The target is spermidine N(1)-acetyltransferase from an unclassified Bacillota bacterium: MCDGETVLLRQLTERDLGTMARWDADHELTSLMGETVRTESESRLRFSKLLSDRNSVAMAIVTQDGRLIGDIELTEIAWRSGDAELVVRIGDPDCRGMGMGASAVRAMLGAAFDRLNLARVYLRVCADNRRAIRCYLKCGFRREGVVRRKLGPNGEARQVVLMTIMRSDFARMEIAS

The starting design is a 63-residue minibinder: MKKTIVPLPPKDKKLSGNYVIVSPDGKMEFGKKLTPKQKKEAKEIAKKLLKKKEPFIIAFPKK

Here is the predicted structure of the unmutated complex.
Amino acid sequence: MCDGETVLLRQLTERDLGTMARWDADHELTSLMGETVRTESESRLRFSKLLSDRNSVAMAIVTQDGRLIGDIELTEIAWRSGDAELVVRIGDPDCRGMGMGASAVRAMLGAAFDRLNLARVYLRVCADNRRAIRCYLKCGFRREGVVRRKLGPNGEARQVVLMTIMRSDFARMEIAS
Amino acid sequence: MKKTIVPLPPKDKKLSGNYVIVSPDGKMEFGKKLTPKQKKEAKEIAKKLLKKKEPFIIAFPKK
């Protein structure tokens, strides 16, 4: 089921670094995300940049009782053209699956289009991550293409699907539902 | 200076979809697609979190 439980999105802050570093070092999760693992120092640098970057919006995904289960981000925001990349991770193994992420994705898309006045949101997802692709399709994303991408200097080449959603597509979905 | 990570809405624009933005002062902006049950649930969640001083979004599943 692509639709997840109710989740809360809150500002990502330094309190989250420890958990996010563990996720960045998790081989299964990073492979699913099409990335290579990060050392603690690499993770800290990524986190610091994410929090300070004027072209990013980063939110922690938490349960109602405050447990951190993932993160969701708009990155590479091109404010003049209205483009941004969406990155979503459900790192808590007990809450695994994009089904819990679907609510977060729809809310972040709403914020992107309603509040940030963005025109287009895109994402990259490994072709073999079929669960995530199905979830993104149900959220209104469309496939735009496939490229081969190498994971790090010695990583294997993987097929990555580019998916997009336009503000007009999101608005049409909200009217129809 | 980086603005709050909760998006700053245009004053007159309503939220689409089934999510709620809760401001640091406790004010709530409800998305147009919320069911009455979800609106009630959102108010209860916000009440439990009244002592927090940070903004958050309540993200509901599709109905």
């Amino acid at each position: 089921m692509c639709d997840g439980e109710t989740v809360l999105l809150r500002q990502l802050t330094e309190r989250d670094l420890g958990t996010m570093a563990r996720w960045d070092a998790d081989h299964e999760l990073t492979s699913l995300m099409g990335e290579t693992v990060r050392t603690e120092s690499e993770s800290r640098l990524r986190f610091s940049k994410l929090l300070s970057d004027r072209n990013s919006v980063a939110m922690a995904i938490v349960t109602q009782d405050g447990r951190l289960i993932g993160d969701i981000e708009l990155t590479e925001i091109a404010w003049r053209s209205g483009d941004a990349e969406l990155v979503v991770r459900i790192g808590d193994p007990d809450c695994r699956g994009m089904g819990m992420g679907a609510s977060a994705v729809r809310a972040m898309l709403g914020a992107a289009f309603d509040r940030l006045n963005l025109a287009r949101v895109y994402l990259r997802v490994c072709a073999d991550n079929r669960r995530a692709i199905r979830c993104y399709l149900k959220c209104g994303f469309r496939r735009e293409g496939v490229v081969r991408r190498k994971l790090g200097p010695n990583g294997e080449a993987r097929q990555v699907v580019l998916m997009t959603i336009m503000r007009s597509d999101f608005a049409r979905m909200e009217i129809a539902s | 200076m980086k603005k709050t990570i909760v998006p700053l809405p245009p004053k007159d624009k309503k939220l689409s979809g089934n999510y709620v933005i809760v401001s640091p002062d406790g004010k709530m902006e409800f998305g147009k697609k919320l069911t009455p049950k979800q609106k009630k649930e959102a108010k209860e969640i916000a009440k439990k979190l009244l002592k927090k001083k940070e903004p958050f979004i309540i993200a509901f599943p599709k109905k």

The site spans a target strand, V7 to Q11, and a helix running from S103 to L116. The binder's third strand pairs with the target strand, I57 to target L9 and A59 to target V7. At the helix, binder S16 and Y19 hydrogen-bond to target D114, while binder E29 forms a salt bridge with target R115. Binder E54 forms another with target R15.

All structures here are computed models, and all binding outcomes are predictions drawn from them, not measurements. Substitutions are always in the binder. Each variant is made from, and compared with, the current lead, initially the starting design.

Good or bad for predicted binding: P9→T, K13→N, G17→R and I45→N?

Result: Very bad. The complex cannot be modeled reliably, so the new contacts are unknown. In the lead, P9 rests on target R115, K13 hydrogen-bonds to the target F113 backbone, and helix residue I45 covers target L8. Arginine may also crowd the loop at G17, but no single cause can be separated out.

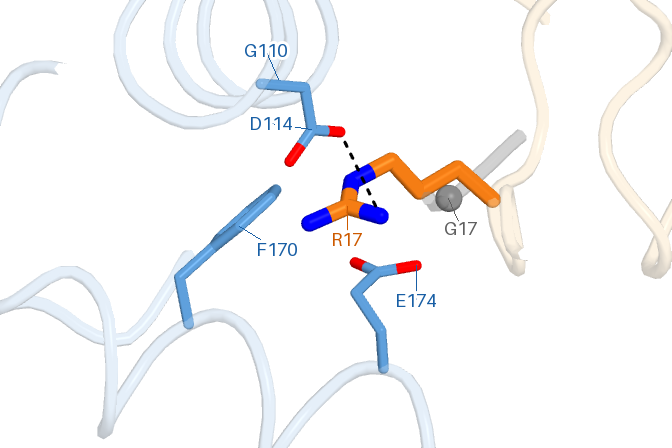
G17→R near target D114 and E174, with the old side chain gray, the new one orange and target residues blue. Dashes in these pictures mark polar contacts in a single prediction; only those that persist from model to model count as bonds in the text.

Will M1→W, K33→H, F56→M and K62→Q let the binder engage the target more strongly?

Result: No, less strongly, by prediction. Yet W1 reaches target Q11, H33 keeps the hydrogen bond to target E174, M56 touches target L8 as well as R10, and Q62 hydrogen-bonds to target R106. These contacts do not explain the decline, and they show that added contacts need not improve a design.

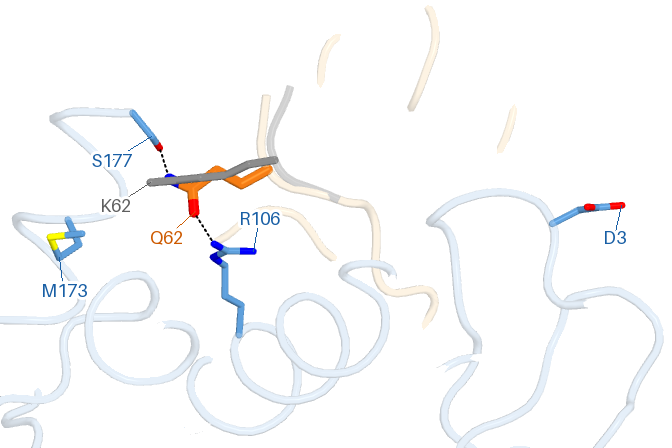
K62→Q with target D3, R106, M173 and S177.

Does pairing L8→Y with L15→V help or hurt?

Result: It hurts predicted binding. Loop position 8 only grazes target R115 with either side chain. L15 lies against target D114 and R115, whereas the shorter valine hardly reaches R115, so lost packing is a plausible cause.

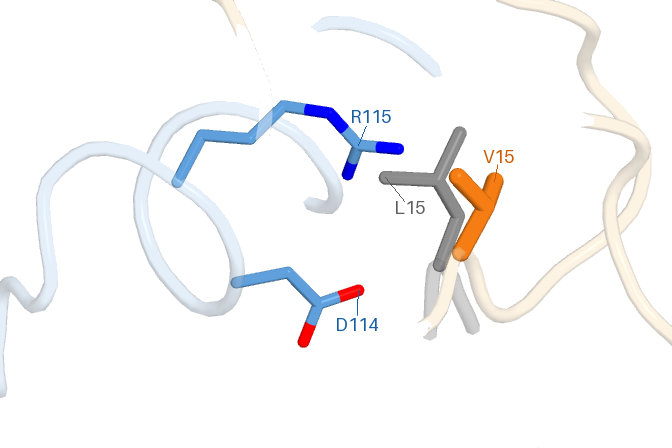
L15→V beside target D114 and R115.

Are K14→Y and E54→D good or bad for binding?

Result: Very bad, in the model. Loop residue 14 gives up only a faint contact with target D114. Aspartate keeps the charge at 54 but is one carbon shorter, and it settles against target Q11 without the salt bridge to R15. Reach appears to matter as well as charge.

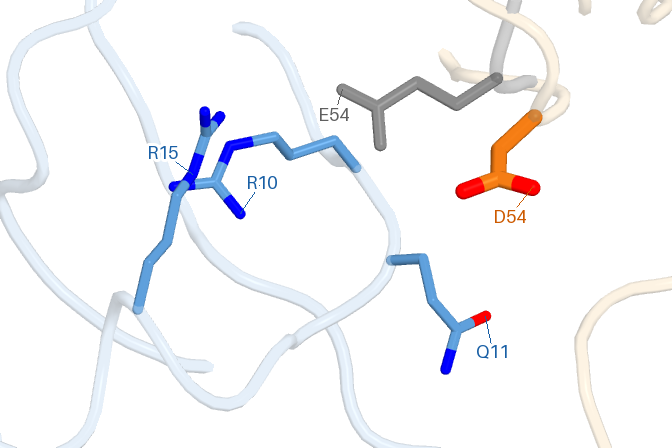
E54→D with target R10, Q11 and R15.

Will E54→D with P55→Q let the binder engage the target more strongly?

Result: No, weaker binding is predicted. Position 55 remains at the fringe of target R10 and Q11, and D54 again lacks the bridge to target R15. That shared loss implicates E54→D, although the smaller decline here suggests that the accompanying substitution also counts.

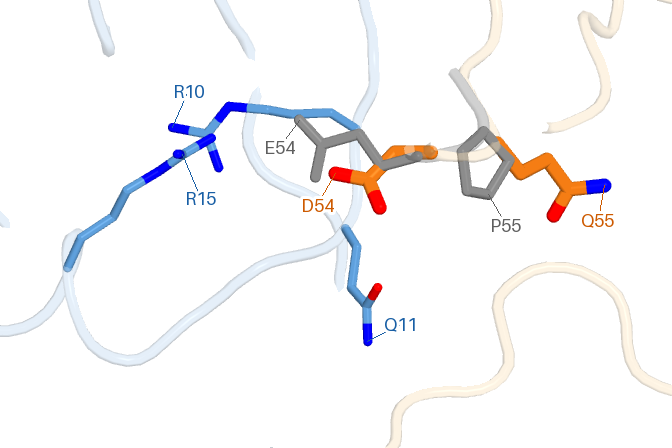
E54→D and P55→Q near target R10, Q11 and R15.

Does the combination of Y19→L and F56→V help or hurt?

Result: It is expected to hurt. From the first strand, Y19 lies over target A107 and G110 and hydrogen-bonds to D114 and the G110 backbone. Leucine, with no ring or hydroxyl, keeps only the A107 contact, and binder S16 also loses its backbone bond to target D114. V56 trades target R10 for L8. Either substitution could contribute.

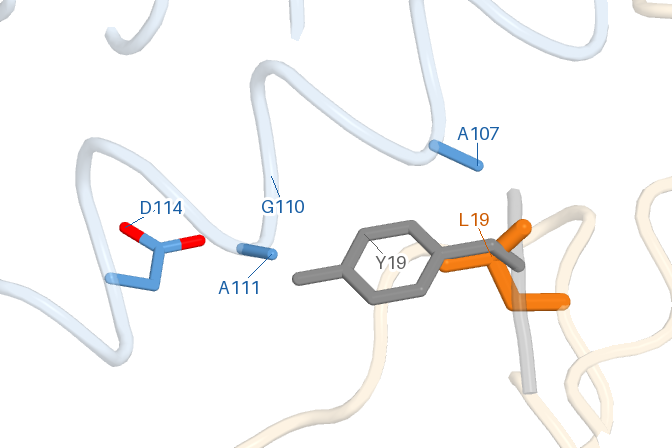
Y19→L against target A107, G110, A111 and D114.

Good or bad for binding: S16→T, I21→P, P24→A and K33→R?

Result: Neither, according to the prediction, so the lead stays. T16 preserves serine's hydrogen bonds to target D114 and adds packing there. P21 still meets target R115, and position 24 stays off the interface. R33 exchanges a hydrogen bond to target E174 for contact with I175. Small gains and losses may cancel.

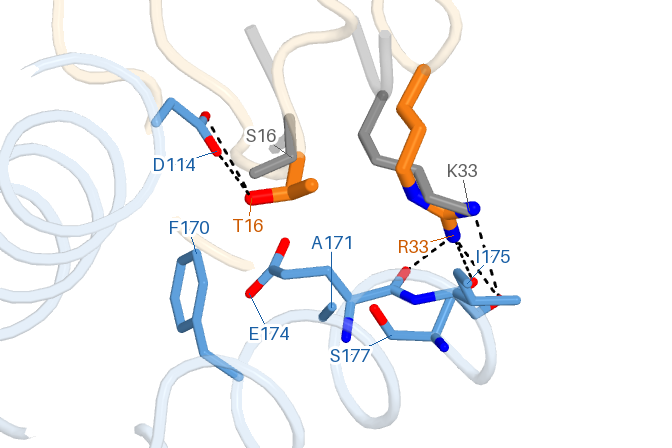
S16→T and K33→R with target D114, E174 and I175.

Will E54→A, A59→I, F60→L and P61→H let the binder engage the target more strongly?

Result: No, predicted binding is far weaker, with no dependable placement of the binder. Alanine cannot form a salt bridge with target R15. A59 sits against target V7 and S103, where branched isoleucine may not fit, and F60 and P61 normally cover target T6 and the loop before it. Any of these could be responsible.

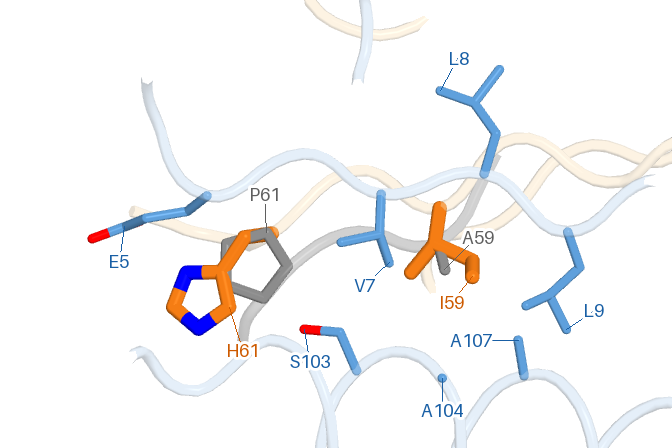
A59→I and P61→H near target E5, V7, S103 and A107.

Does making K14→R and N18→Q help or hurt?

Result: It hurts, in the computed comparison. Both substitutions are conservative and peripheral: position 14 still skims target D114, and 18 shifts its faint contact from target R106 to E174. Binder K3 even gains hydrogen bonds to the target backbone at D53 and S56. The contacts leave this outcome unexplained.

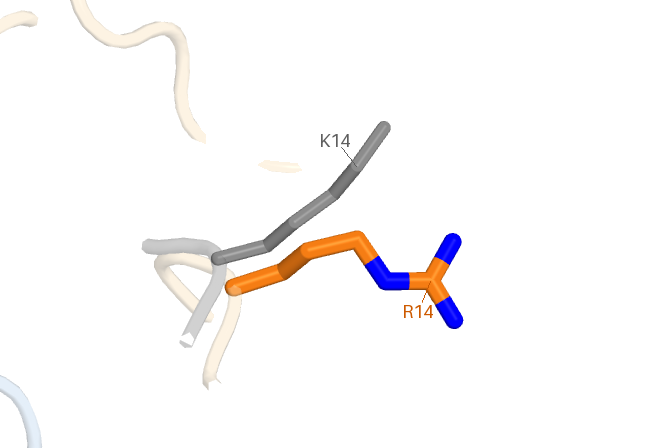
K14→R, with no target residue close enough to be drawn.

Are K13→N, S16→D, I21→V and P61→Q good or bad for binding?

Result: Very bad by prediction, and the model finds no trustworthy binding arrangement. S16→D replaces a hydroxyl that bonds to target D114 with a carboxylate likely to repel it. K13→N removes a positive charge near that same aspartate. The changes at 21, beside target R115, and 61, beside target E5, prevent firm attribution.

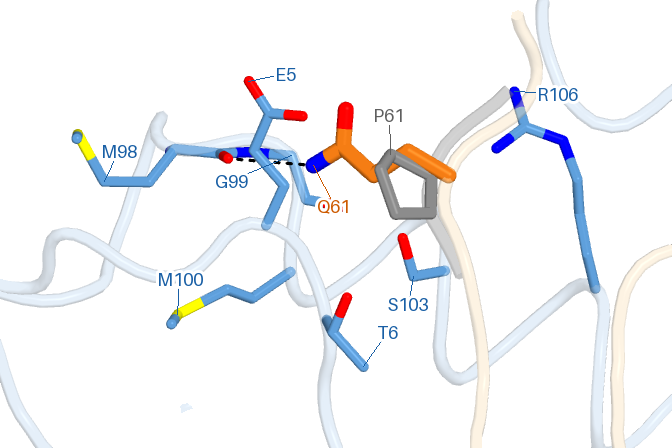
P61→Q near target E5, T6, S103 and R106.

Will P9→A and P61→T let the binder engage the target more strongly?

Result: No, less strongly in the model. A9 keeps contact with target R115 and adds a backbone hydrogen bond to it. T61, however, touches only target G4, where proline covers G4, E5 and T6. That smaller footprint, or the extra loop flexibility from removing two prolines, may outweigh the new bond.

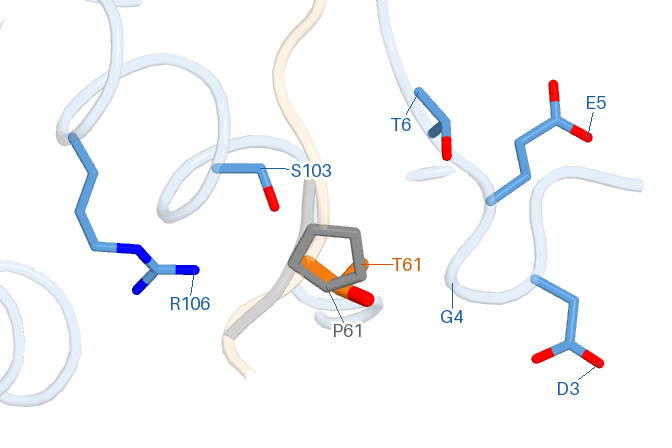
P61→T beside target G4, E5 and T6.

Does the set N18→Q, E29→L, E41→G and E54→Q help or hurt?

Result: It hurts predicted binding severely. Neutral L29 and Q54 forfeit the salt bridges to target R115 and R15. Glutamine has glutamate's length, which suggests that length alone is insufficient at 54. Q18 remains peripheral, while G41 loses faint target contacts and may loosen the binder's helix.

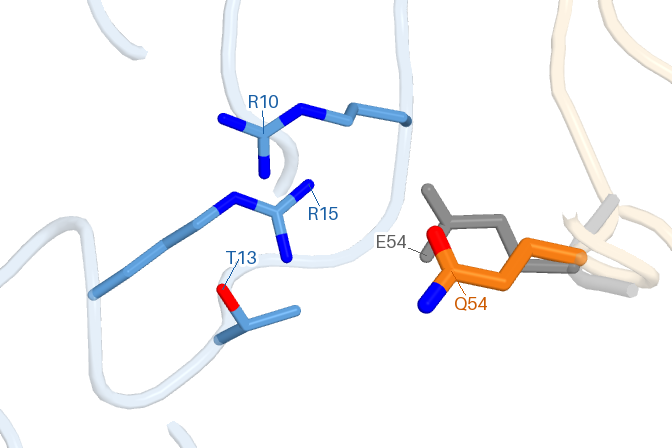
E54→Q with target R10, T13 and R15.

Good or bad for binding: E29→R, F56→Y, I57→M and A59→R?

Result: Very bad, the model suggests, and the binder's position is too uncertain to read contacts. R29 would bring a positive charge toward target R115. The other substitutions alter the pairing strand, including I57 over target L9 and M59. As with isoleucine earlier, arginine may be too large for A59's place against target V7 and S103.

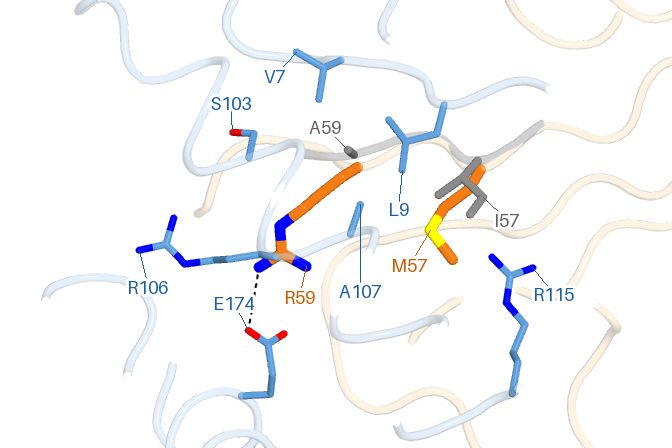
A59→R and I57→M near target V7, L9, S103 and R106.

Will F56→W and K63→N let the binder engage the target more strongly?

Result: Yes, stronger binding is predicted, and this variant becomes the current lead. Terminal residue 63 has no lasting target contact before or after, making W56 the likelier contributor. Phenylalanine lies against target R10, while the larger indole spans L8 too. Methionine reaches both in an earlier, weaker variant, so the broad, rigid ring may be what suits this surface.

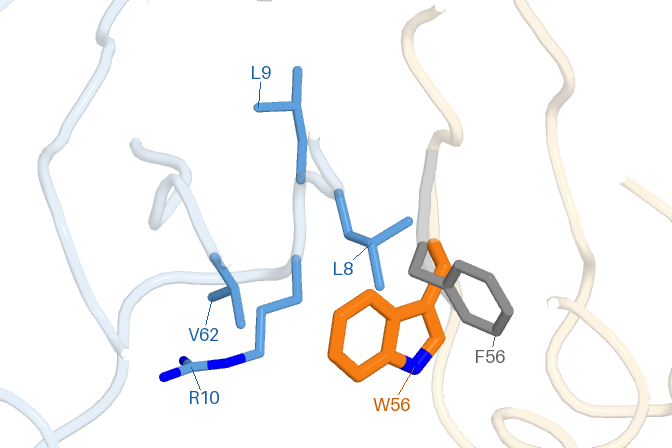
F56→W against target L8, L9, R10 and V62.

Does adding K3→V and K14→P help or hurt?

Result: Neither, as modeled, and they are not kept. Unlike the lead's lysine, V3 finds hydrophobic partners in target V57 and W79, but binder T4 loses target Q11. P14 remains marginal to target D114. The N-terminal loop seems to exchange contacts without net benefit.

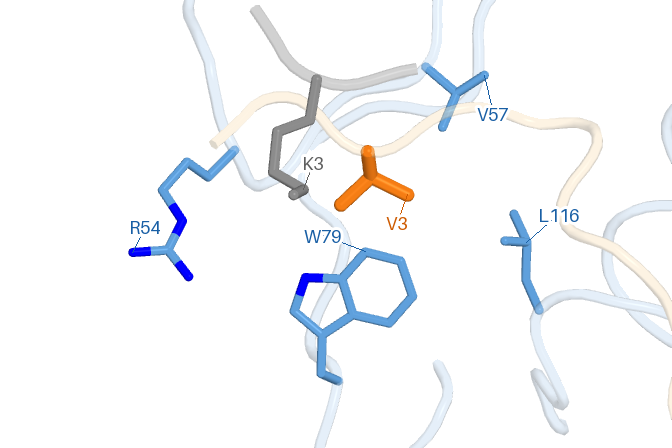
K3→V near target V57 and W79, with the old binder laid onto the new pose.

Are P9→E and I45→N good or bad for binding?

Result: Bad, by prediction. E9 hydrogen-bonds to target R115 through its backbone but makes no salt bridge. N45 hydrogen-bonds to target Q64 but gives up isoleucine's hydrophobic contact with target L8, and several N-terminal contacts disappear. The new polar bonds probably fail to repay the lost packing.

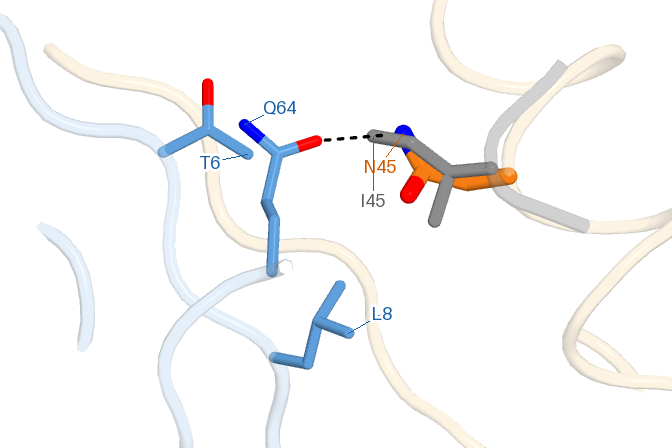
I45→N with target T6, L8 and Q64.

Will S16→T, I21→M, E29→Y and K62→A let the binder engage the target more strongly?

Result: Yes, more strongly in the prediction, and this variant becomes the current lead. T16 keeps the hydrogen bonds to target D114 and adds packing, while M21 maintains contact with target R115. Y29 abandons the R115 salt bridge and A62 largely withdraws from target R106, so neither contact appears essential. Elsewhere, binder T4 hydrogen-bonds to the target R54 backbone and binder V6 meets target A111. No substitution can take sole credit, especially as S16→T also appears in a variant with no net effect.

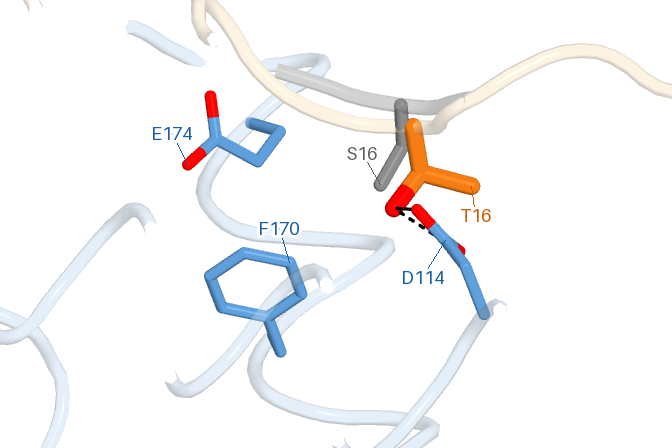
S16→T with target D114, F170 and E174.

The best design overall carries S16→T, I21→M, E29→Y, F56→W, K62→A and K63→N. Its interface is modeled with confidence, and its predicted binding is far better than the starting design's: MKKTIVPLPPKDKKLTGNYVMVSPDGKMYFGKKLTPKQKKEAKEIAKKLLKKKEPWIIAFPAN

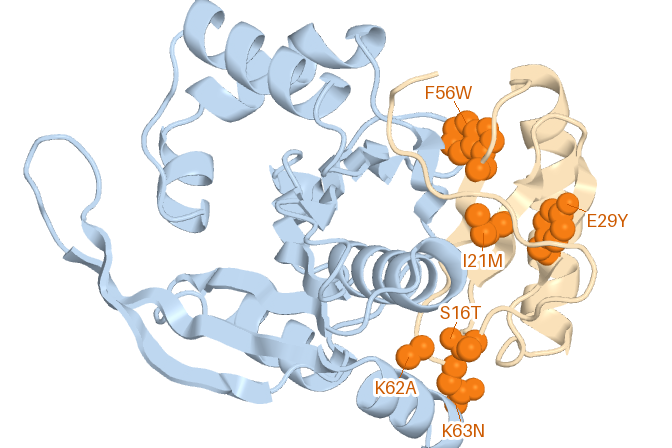
The final complex, with the target pale blue, the binder pale orange and side chains that differ from the start as orange spheres.

The predictions favor a binder that holds both the target's strand and its helix, although the evidence for each position comes from combined substitutions. Along the strand, they favor backbone pairing through binder I57 and a small A59, a broad aromatic at 56 over target L8 and R10, and hydrophobic I45 against target L8. At either end, they favor binder P61 against target G4 to T6, and binder E54, with both the charge and the reach for target R15.

At the helix, the favored partners for target D114 are hydroxyl groups, from serine or threonine at 16 and tyrosine at 19. Target R115 is served by packing from binder P7, P9 and M21, and can do without a salt bridge from 29. The models argue against bulk at 59, a shorter or neutral residue at 54, negative charge beside target D114, and trading away snug packing for an extra hydrogen bond.